Biochemist: The target is restriction endonuclease subunit S from Eubacteriales, possibly a single domain of it.

Target sequence: MTEDATIPCIRYGELYTKFGAKIDKVYSYTNMPTEKLRFSKGTEVLIPRVGEDPMDYNHCTWLSLKDVAIGEMISVFNTDQDPLFSATMFNATLQKEFAIRVEGGSVTNLYFDKLRNIDISYPLLAEQKKIAAFFENLDHLITLHQRMQKNSKQYIITMKCILNNIKY

Starting minibinder: EEDEEDEEEEEFKSAFEMFADNGKDPELFEELVRVLLAGFDKSFEETMDKAMAKIMAKAKNAKKVKFGEAAKKKQ

Co-folded model of the target and the binder:
């Protein structure tokens, strides 16, 4: 019988395996002393600090929950810009820029200070929110589409027909 | 069992209709259709990256900044 881990947390490996551009649910808990933990405010963009393949570091995500412990092997990007847009834009456009800055051998690191001079682009905040919502909805549609493809051959035929007809 | 499939189809139609009305921009809608069609044959990830590049190229008043300038202190 264990004293249960009750503090919700994000572990760096989960950035690669559990989350898209937004975290609104946790899968991990810790029982570490709270004075050793960083706690979220719901505005952080998480960036992997540790990994293996330099080309995989573009797994950034907005931690939208507050009072969640953030693992030590995770870098935090704080910004006045829209955090969902920031995570989405980093993932879509910065893969190569992250990859050339990754250091190490089999276990690699991407240190936050190495990212300082990367060029990025921010439209006005209202546009950021529209773009982020567009991609959030697109992710949802893709997930449903893929699941329905798996489950129904008739769906595949019908949807290909519908989508091609909309185009023309 | 079939009720679950009907609910997923209705959810897809609802989300697609919201998305199709979004923006009222024919070029963005055409790109959506291309992304969805590509999902039958290609990786959605690569197609979504190209869509982001096109959308960002059309964004008005975008400012170029350094990553370090966009970040607040104490990272």
């Amino acid at each position: 019988m264990t004293e249960d881990a009750t503090i919700p947390c994000i572990r760096y490996g989960e950035l690669y395996t559990k989350f898209g551009a937004k975290i609104d649910k946790v899968y991990s808990y810790t029982n570490m002393p709270t004075e050793k933990l960083r706690f979220s405010k719901g505005t952080e963009v998480l960036i992997p600090r540790v990994g293996e393949d330099p080309m995989d570091y573009n797994h950034c995500t907005w931690l939208s929950l507050k009072d969640v412990a953030i693992g030590e092997m995770i870098s935090v990007f704080n910004t006045d810009q829209d955090p969902l847009f920031s995570a989405t834009m980093f993932n879509a456009t910065l893969q190569k820029e992250f990859a050339i800055r990754v250091e190490g051998g089999s276990v690699t690191n991407l240190y936050f200070d190495k990212l300082r001079n990367i060029d990025i682009s921010y439209p006005l905040l209202a546009e950021q929110k529209k773009i982020a919502a567009f991609f959030e909805n697109l992710d949802h549609l893709i997930t449903l589409h893929q699941r329905m493809q798996k489950n129904s051959k008739q769906y595949i035929i019908t949807m290909k027909c519908i989508l091609n007809n909309i185009k023309y | 069992e079939e009720d679950e499939e009907d609910e997923e189809e209705e959810e897809f139609k609802s989300a697609f209709e919201m998305f199709a009305d979004n923006g009222k921009d024919p070029e963005l809608f055409e790109e959506l259709v291309r992304v969805l069609l590509a999902g039958f044959d290609k990786s959605f990830e690569e197609t979504m990256d190209k869509a982001m590049a096109k959308i960002m190229a059309k964004a008005k008043n975008a400012k170029k900044v350094k990553f370090g300038e966009a970040a607040k202190k104490k990272q």

Structural biologist: All structures and binding outcomes here are computed, and none has been tested by experiment.

Biochemist: What does A53R do, in the binder's third helix?

Structural biologist: It is predicted to boost binding. Alanine has no stable partner, whereas the longer arginine reaches target T93 and hydrogen-bonds to its backbone. Binder D25 also gains a salt bridge to target K130, so the benefit may be partly indirect. This mutant becomes the current lead.

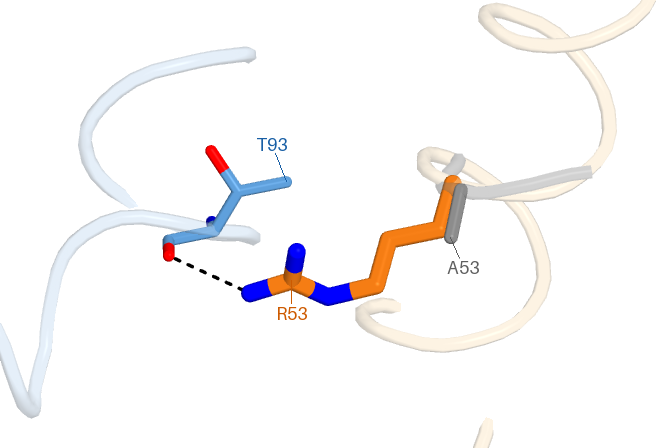
A53R beside target T93, with the old side chain gray, the new one orange and target residues blue. These views use one predicted model apiece and draw its polar contacts as dashes; a bond that most other predictions lack is treated as absent in the text.

Biochemist: And E5R, in the first helix?

Structural biologist: Predicted affinity is essentially unchanged. Neither side chain holds a steady contact with the target, which probably explains why reversing the charge matters little. The replacement is not kept.

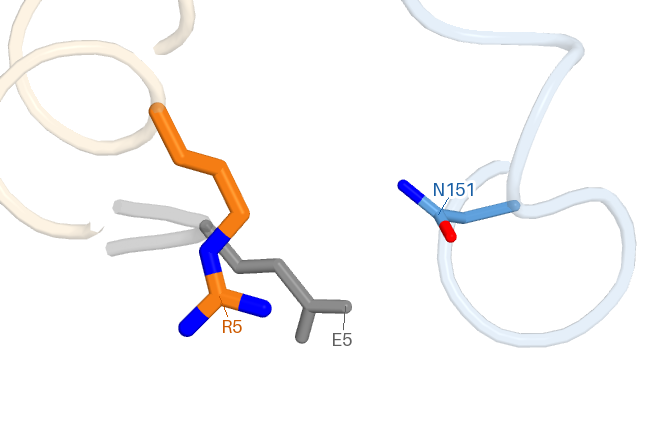
E5R near target N151.

Biochemist: What about V33G with K66D?

Structural biologist: That mutant is less likely to bind, by the model, and is dropped. In the second helix, glycine gives up valine's packing against target L163 and I166. In the binder's strand, aspartate loses lysine's salt bridge and brings a like charge near target D119. Either could be responsible.

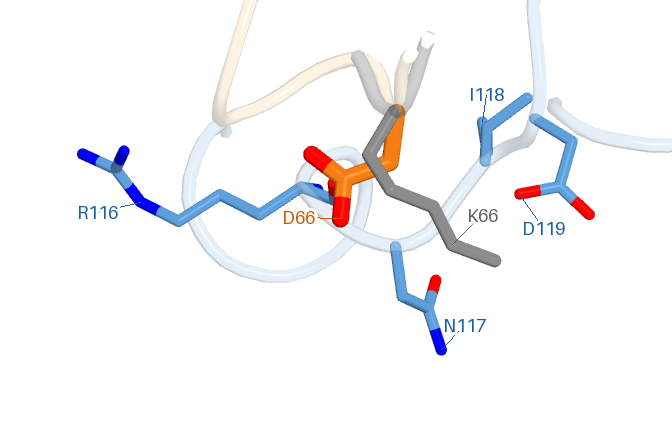
K66D with target R116, N117, I118 and D119.

Biochemist: How does K60Y fare, in the loop after the third helix?

Structural biologist: The predicted effect is negative, so lysine stays. Both residues only graze target P123 and L124. Some contacts shift elsewhere, but the local ones don't explain the result.

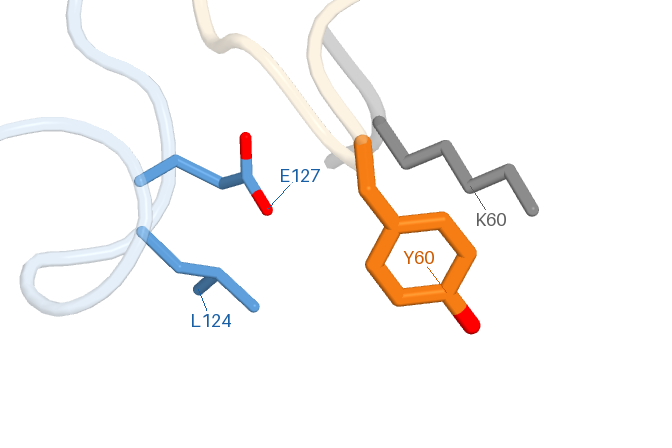
K60Y near target L124 and E127.

Biochemist: Suppose E9D is combined with F67Y?

Structural biologist: Predicted affinity decreases, and neither is kept. The shorter D9 loses contact with target M148. Binder F67, in the loop after the strand, fills a hydrophobic pocket lined by target I47, F77, F90, F112, L115, I118 and I120. Tyrosine stays there but loses target I120 and a backbone hydrogen bond to target R116. Its hydroxyl may suit the pocket poorly, though the two effects can't be separated.

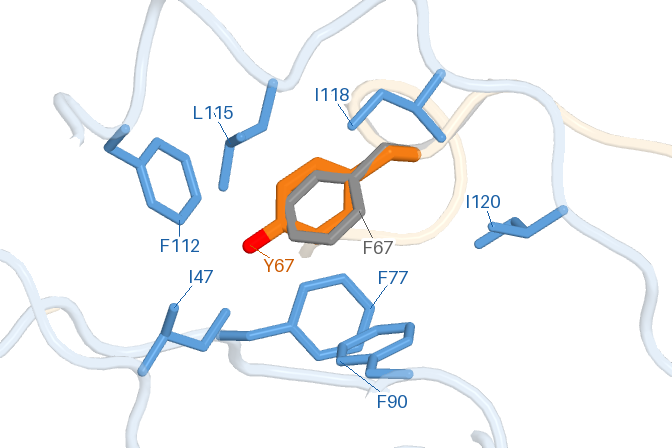
F67Y among target I47, F77, F90, F112, L115, I118 and I120.

Biochemist: And F67L together with A70S?

Structural biologist: The predicted effect is neutral, leaving the current lead in place. Leucine no longer packs against target I47 and I118 but keeps the rest of the pocket and the backbone hydrogen bonds. S70 trades contact with target F77 for a backbone hydrogen bond to target T79. A smaller hydrophobic residue seems tolerable at 67, at least alongside this serine.

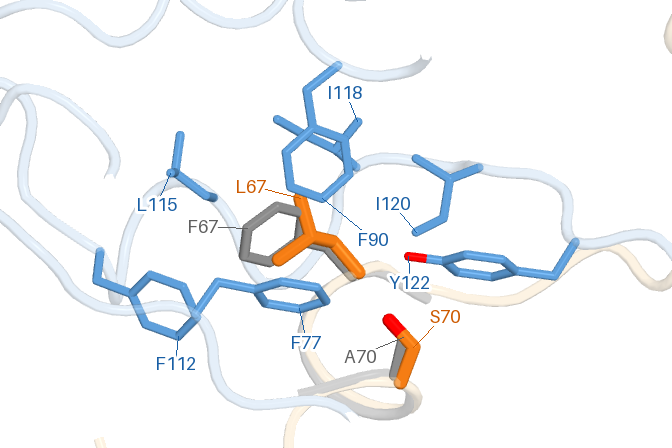
F67L and A70S with target F77, F90, F112, L115, I118, I120 and Y122.

Biochemist: What happens with F40N, in the second helix?

Structural biologist: The mutant is about as likely to bind, by the model, and is not adopted. Phenylalanine lies against target H145, Q149, I156, M159 and K160, while asparagine has no lasting contact. New packing elsewhere, such as binder F16 against target I162, might compensate.

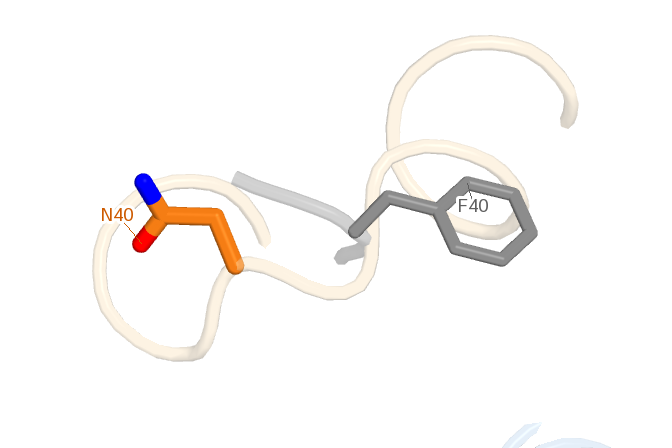
F40N, with the old binder overlaid on the new pose and no target residue near enough to draw.

Biochemist: How about the loop replacements A59L and K72A?

Structural biologist: Together they are predicted to diminish binding, so both are discarded. Residue 59 moves from target P123 to F85. Alanine at 72 loses lysine's salt bridge to target D80 and backbone hydrogen bond to target N78. The binder also sits differently overall, making the cause hard to assign.

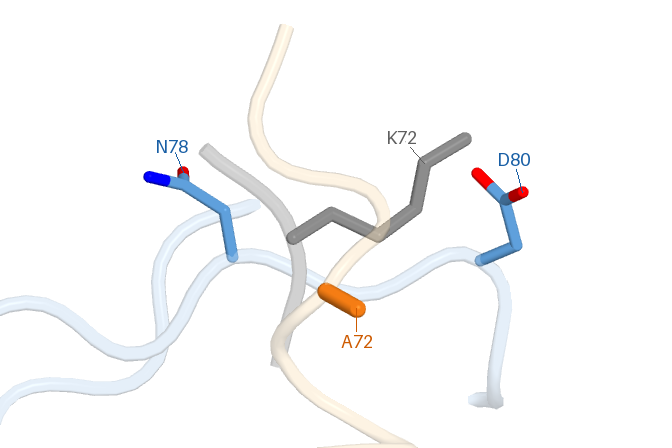
K72A with target N78 and D80.

Biochemist: What comes of M48K and I55F, both in the third helix?

Structural biologist: Predicted affinity increases, and this becomes the current lead. Lysine's hydrocarbon stem preserves methionine's contacts with target F135, L138 and I142, while its charged tip adds a salt bridge to target D139. F55 meets the same target I131, F134 and F135 as isoleucine, perhaps filling that aromatic patch better. The gain belongs to the pair, since neither is tested alone.

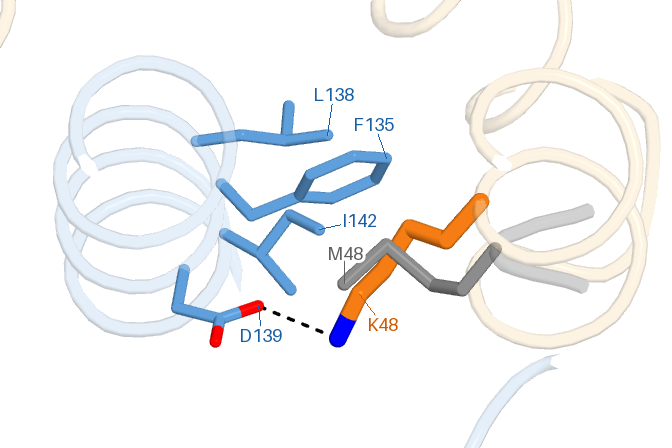
M48K with target F135, L138, D139 and I142.

Biochemist: And D25G, in the loop between the first two helices?

Structural biologist: It is less likely to bind, by the model, so aspartate remains. Glycine removes the salt bridge to target K130 and may loosen the loop. That bridge also disappears in the neutral E5R and F40N mutants, so its loss may not be the whole explanation.

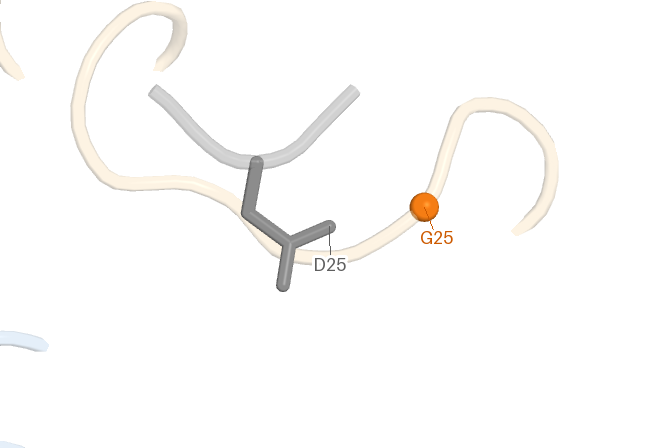
D25G, with the old binder overlaid on the new pose and no target residue near enough to draw.

Biochemist: What does F67D do?

Structural biologist: Predicted affinity decreases sharply, and the replacement is rejected. The pocket packing and the backbone hydrogen bonds to target R116 and I118 all disappear, leaving aspartate just brushing target F77 and N78. Burying a charge among hydrophobic side chains is costly, which probably explains why it leaves a pocket that accepts leucine.

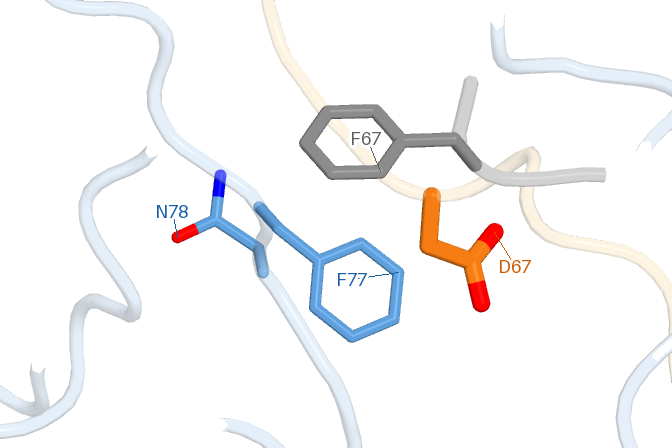
F67D near target F77 and N78, with the old binder overlaid on the new pose.

Biochemist: And A59S?

Structural biologist: Predicted binding holds about level, so the current lead stands. Alanine only skims target P123, while serine hydrogen-bonds to target E127. Such a bond may gain little over bonding to water.

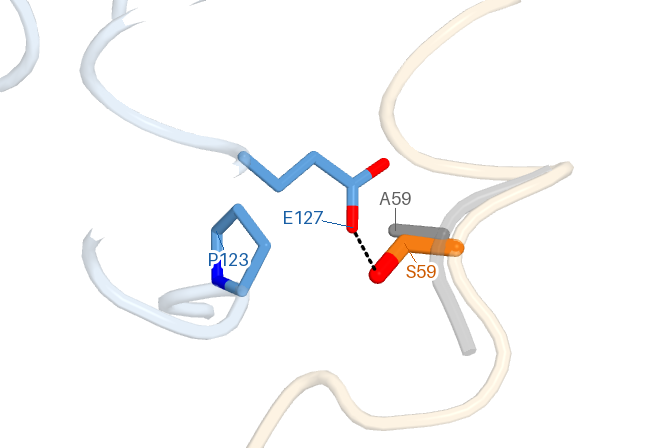
A59S with target P123 and E127.

Biochemist: What about F12Y with K48L?

Structural biologist: The predicted effect is negative, and neither carries forward. In the first helix, Y12 keeps target L141 and exchanges target M159 for L144, H145 and M148. L48 retains target F135 but loses L138, I142 and the salt bridge to D139. That fits a useful role for lysine, although the tyrosine may also contribute.

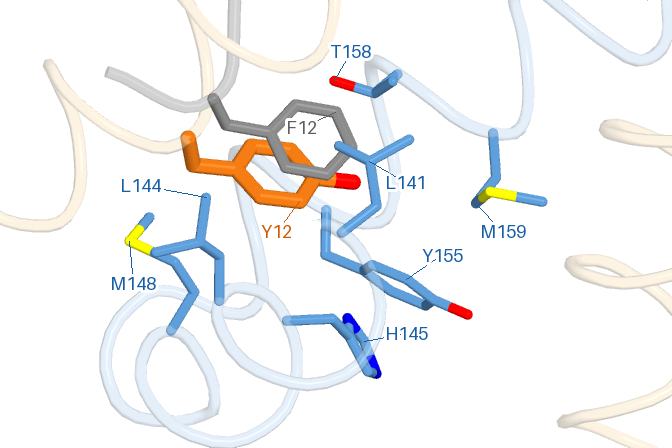
F12Y with target L141, L144, H145, M148, Y155, T158 and M159.

Biochemist: How does E8D turn out, in the first helix?

Structural biologist: This mutant is more likely to bind, by the model, and becomes the current lead. Aspartate keeps glutamate's salt bridge to target R147 and contact with target M148, and adds target L144. Binder E11 gains a hydrogen bond to target H140, and binder F12 reaches target Y155. The shorter side chain may let the helix settle more snugly.

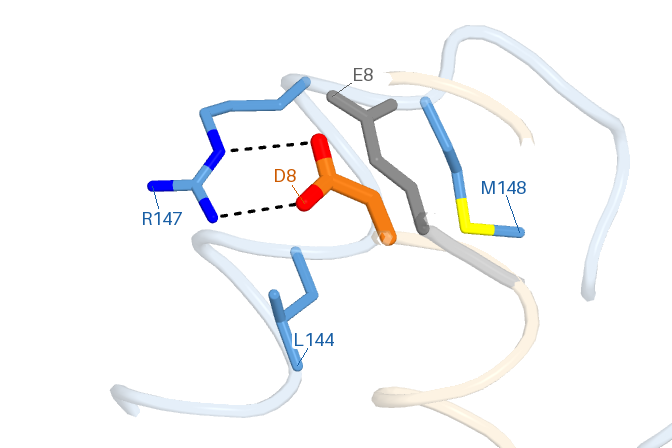
E8D with target L144, R147 and M148.

Biochemist: And A15T with F19L, further along that helix?

Structural biologist: They are predicted to diminish binding greatly, and are dropped. Threonine presses against target H140 and L141, which alanine scarcely reaches. Leucine keeps target N137 but loses phenylalanine's contact with target F134. Crowding, threonine's weaker helix preference or the missing aromatic contact could each matter.

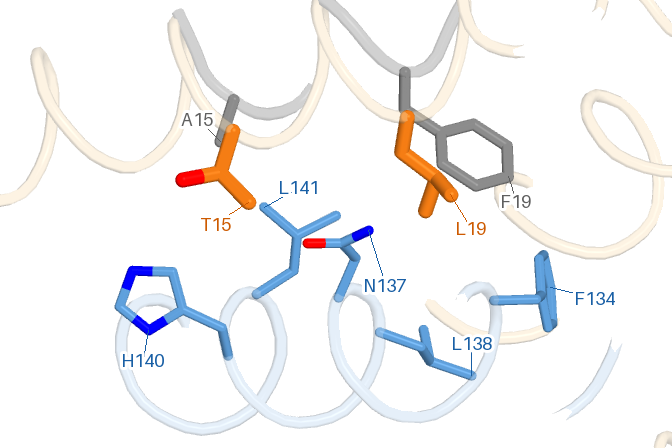
A15T and F19L with target F134, N137, L138, H140 and L141, the old binder overlaid on the new pose.

Biochemist: What follows from D49N and K72L?

Structural biologist: Predicted affinity decreases, so the current lead stays. In the third helix, N49 touches target A92 just as aspartate does. L72 keeps the backbone hydrogen bond to target N78 but cannot form a salt bridge with target D80. The K72A mutant loses that bridge too, which suggests the charge matters, though both carry a second replacement.

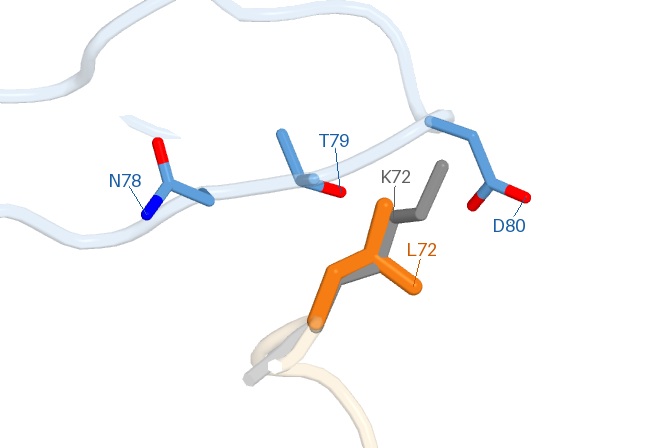
K72L with target N78, T79 and D80.

Biochemist: And L36V, in the second helix?

Structural biologist: The predicted effect is negative, and leucine is retained. It nestles against target L138, L141 and I156, whereas valine only grazes L138 and L141. Hydrophobicity alone seems insufficient here without leucine's reach.

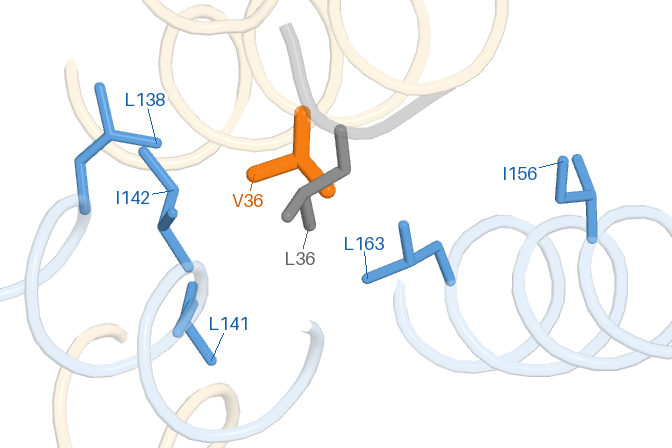
L36V with target L138, L141, I142, I156 and L163.

Biochemist: What about L32A with D41E, in the same helix?

Structural biologist: The pair is predicted to diminish binding and is not kept. Alanine holds on to target F134 but loses L138 and L141. Glutamate, despite having the same charge, loses aspartate's salt bridge to target K153. Either loss could account for the outcome.

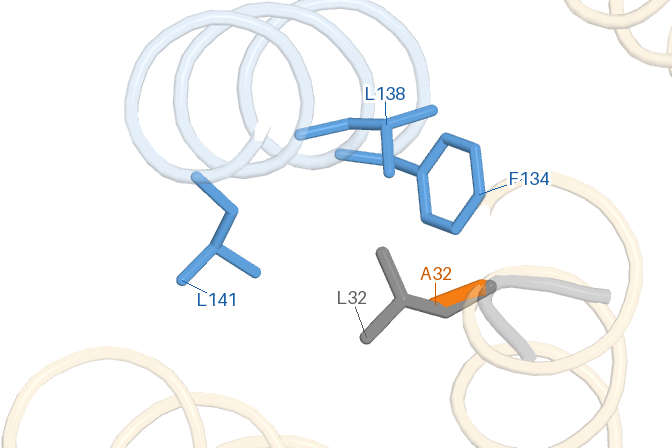
L32A with target F134, L138 and L141.

Biochemist: Which design is best overall?

Structural biologist: It is the one carrying E8D, M48K, A53R and I55F. By the model, it is far more likely to bind than the starting design, and its interface is predicted with confidence, although R53 no longer holds a steady contact with target T93.

Final sequence: EEDEEDEDEEEFKSAFEMFADNGKDPELFEELVRVLLAGFDKSFEETKDKAMRKFMAKAKNAKKVKFGEAAKKKQ

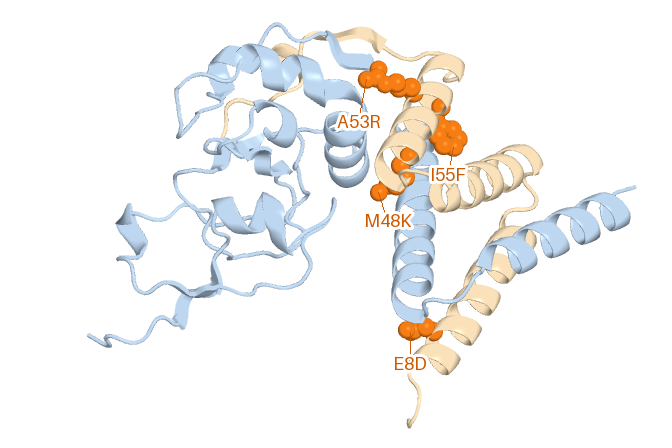
The final complex, with the target pale blue, the binder pale orange and side chains that differ from the start as orange spheres.

Biochemist: So what does this target want from a binder?

Structural biologist: The predictions favor hydrophobic cover in two regions. One is the pocket around target F77, F90 and F112, filled by binder F67 next to a strand that pairs with the target's backbone. Phenylalanine suits it, leucine appears tolerable and tyrosine is doubtful. The other is the target's helical surface from I131 to I156, covered by binder F12, F19, L32, L36, M52 and F55, where large nonpolar side chains seem preferred.

Around these, the predictions favor complementary charges: binder D8 with target R147, binder K48 with target D139 and, less certainly, binder D25, D41, K66 and K72 with target K130, K153, D119 and D80 respectively. Arginine is preferred to alanine at binder position 53, while positions 5, 40 and 59 tolerate the polar replacements tried singly.

The clearest things to avoid are a negative charge at 67 and the combination of A15T with F19L. The predictions also weigh against shortening L36, glycine at 25 and tyrosine at 60.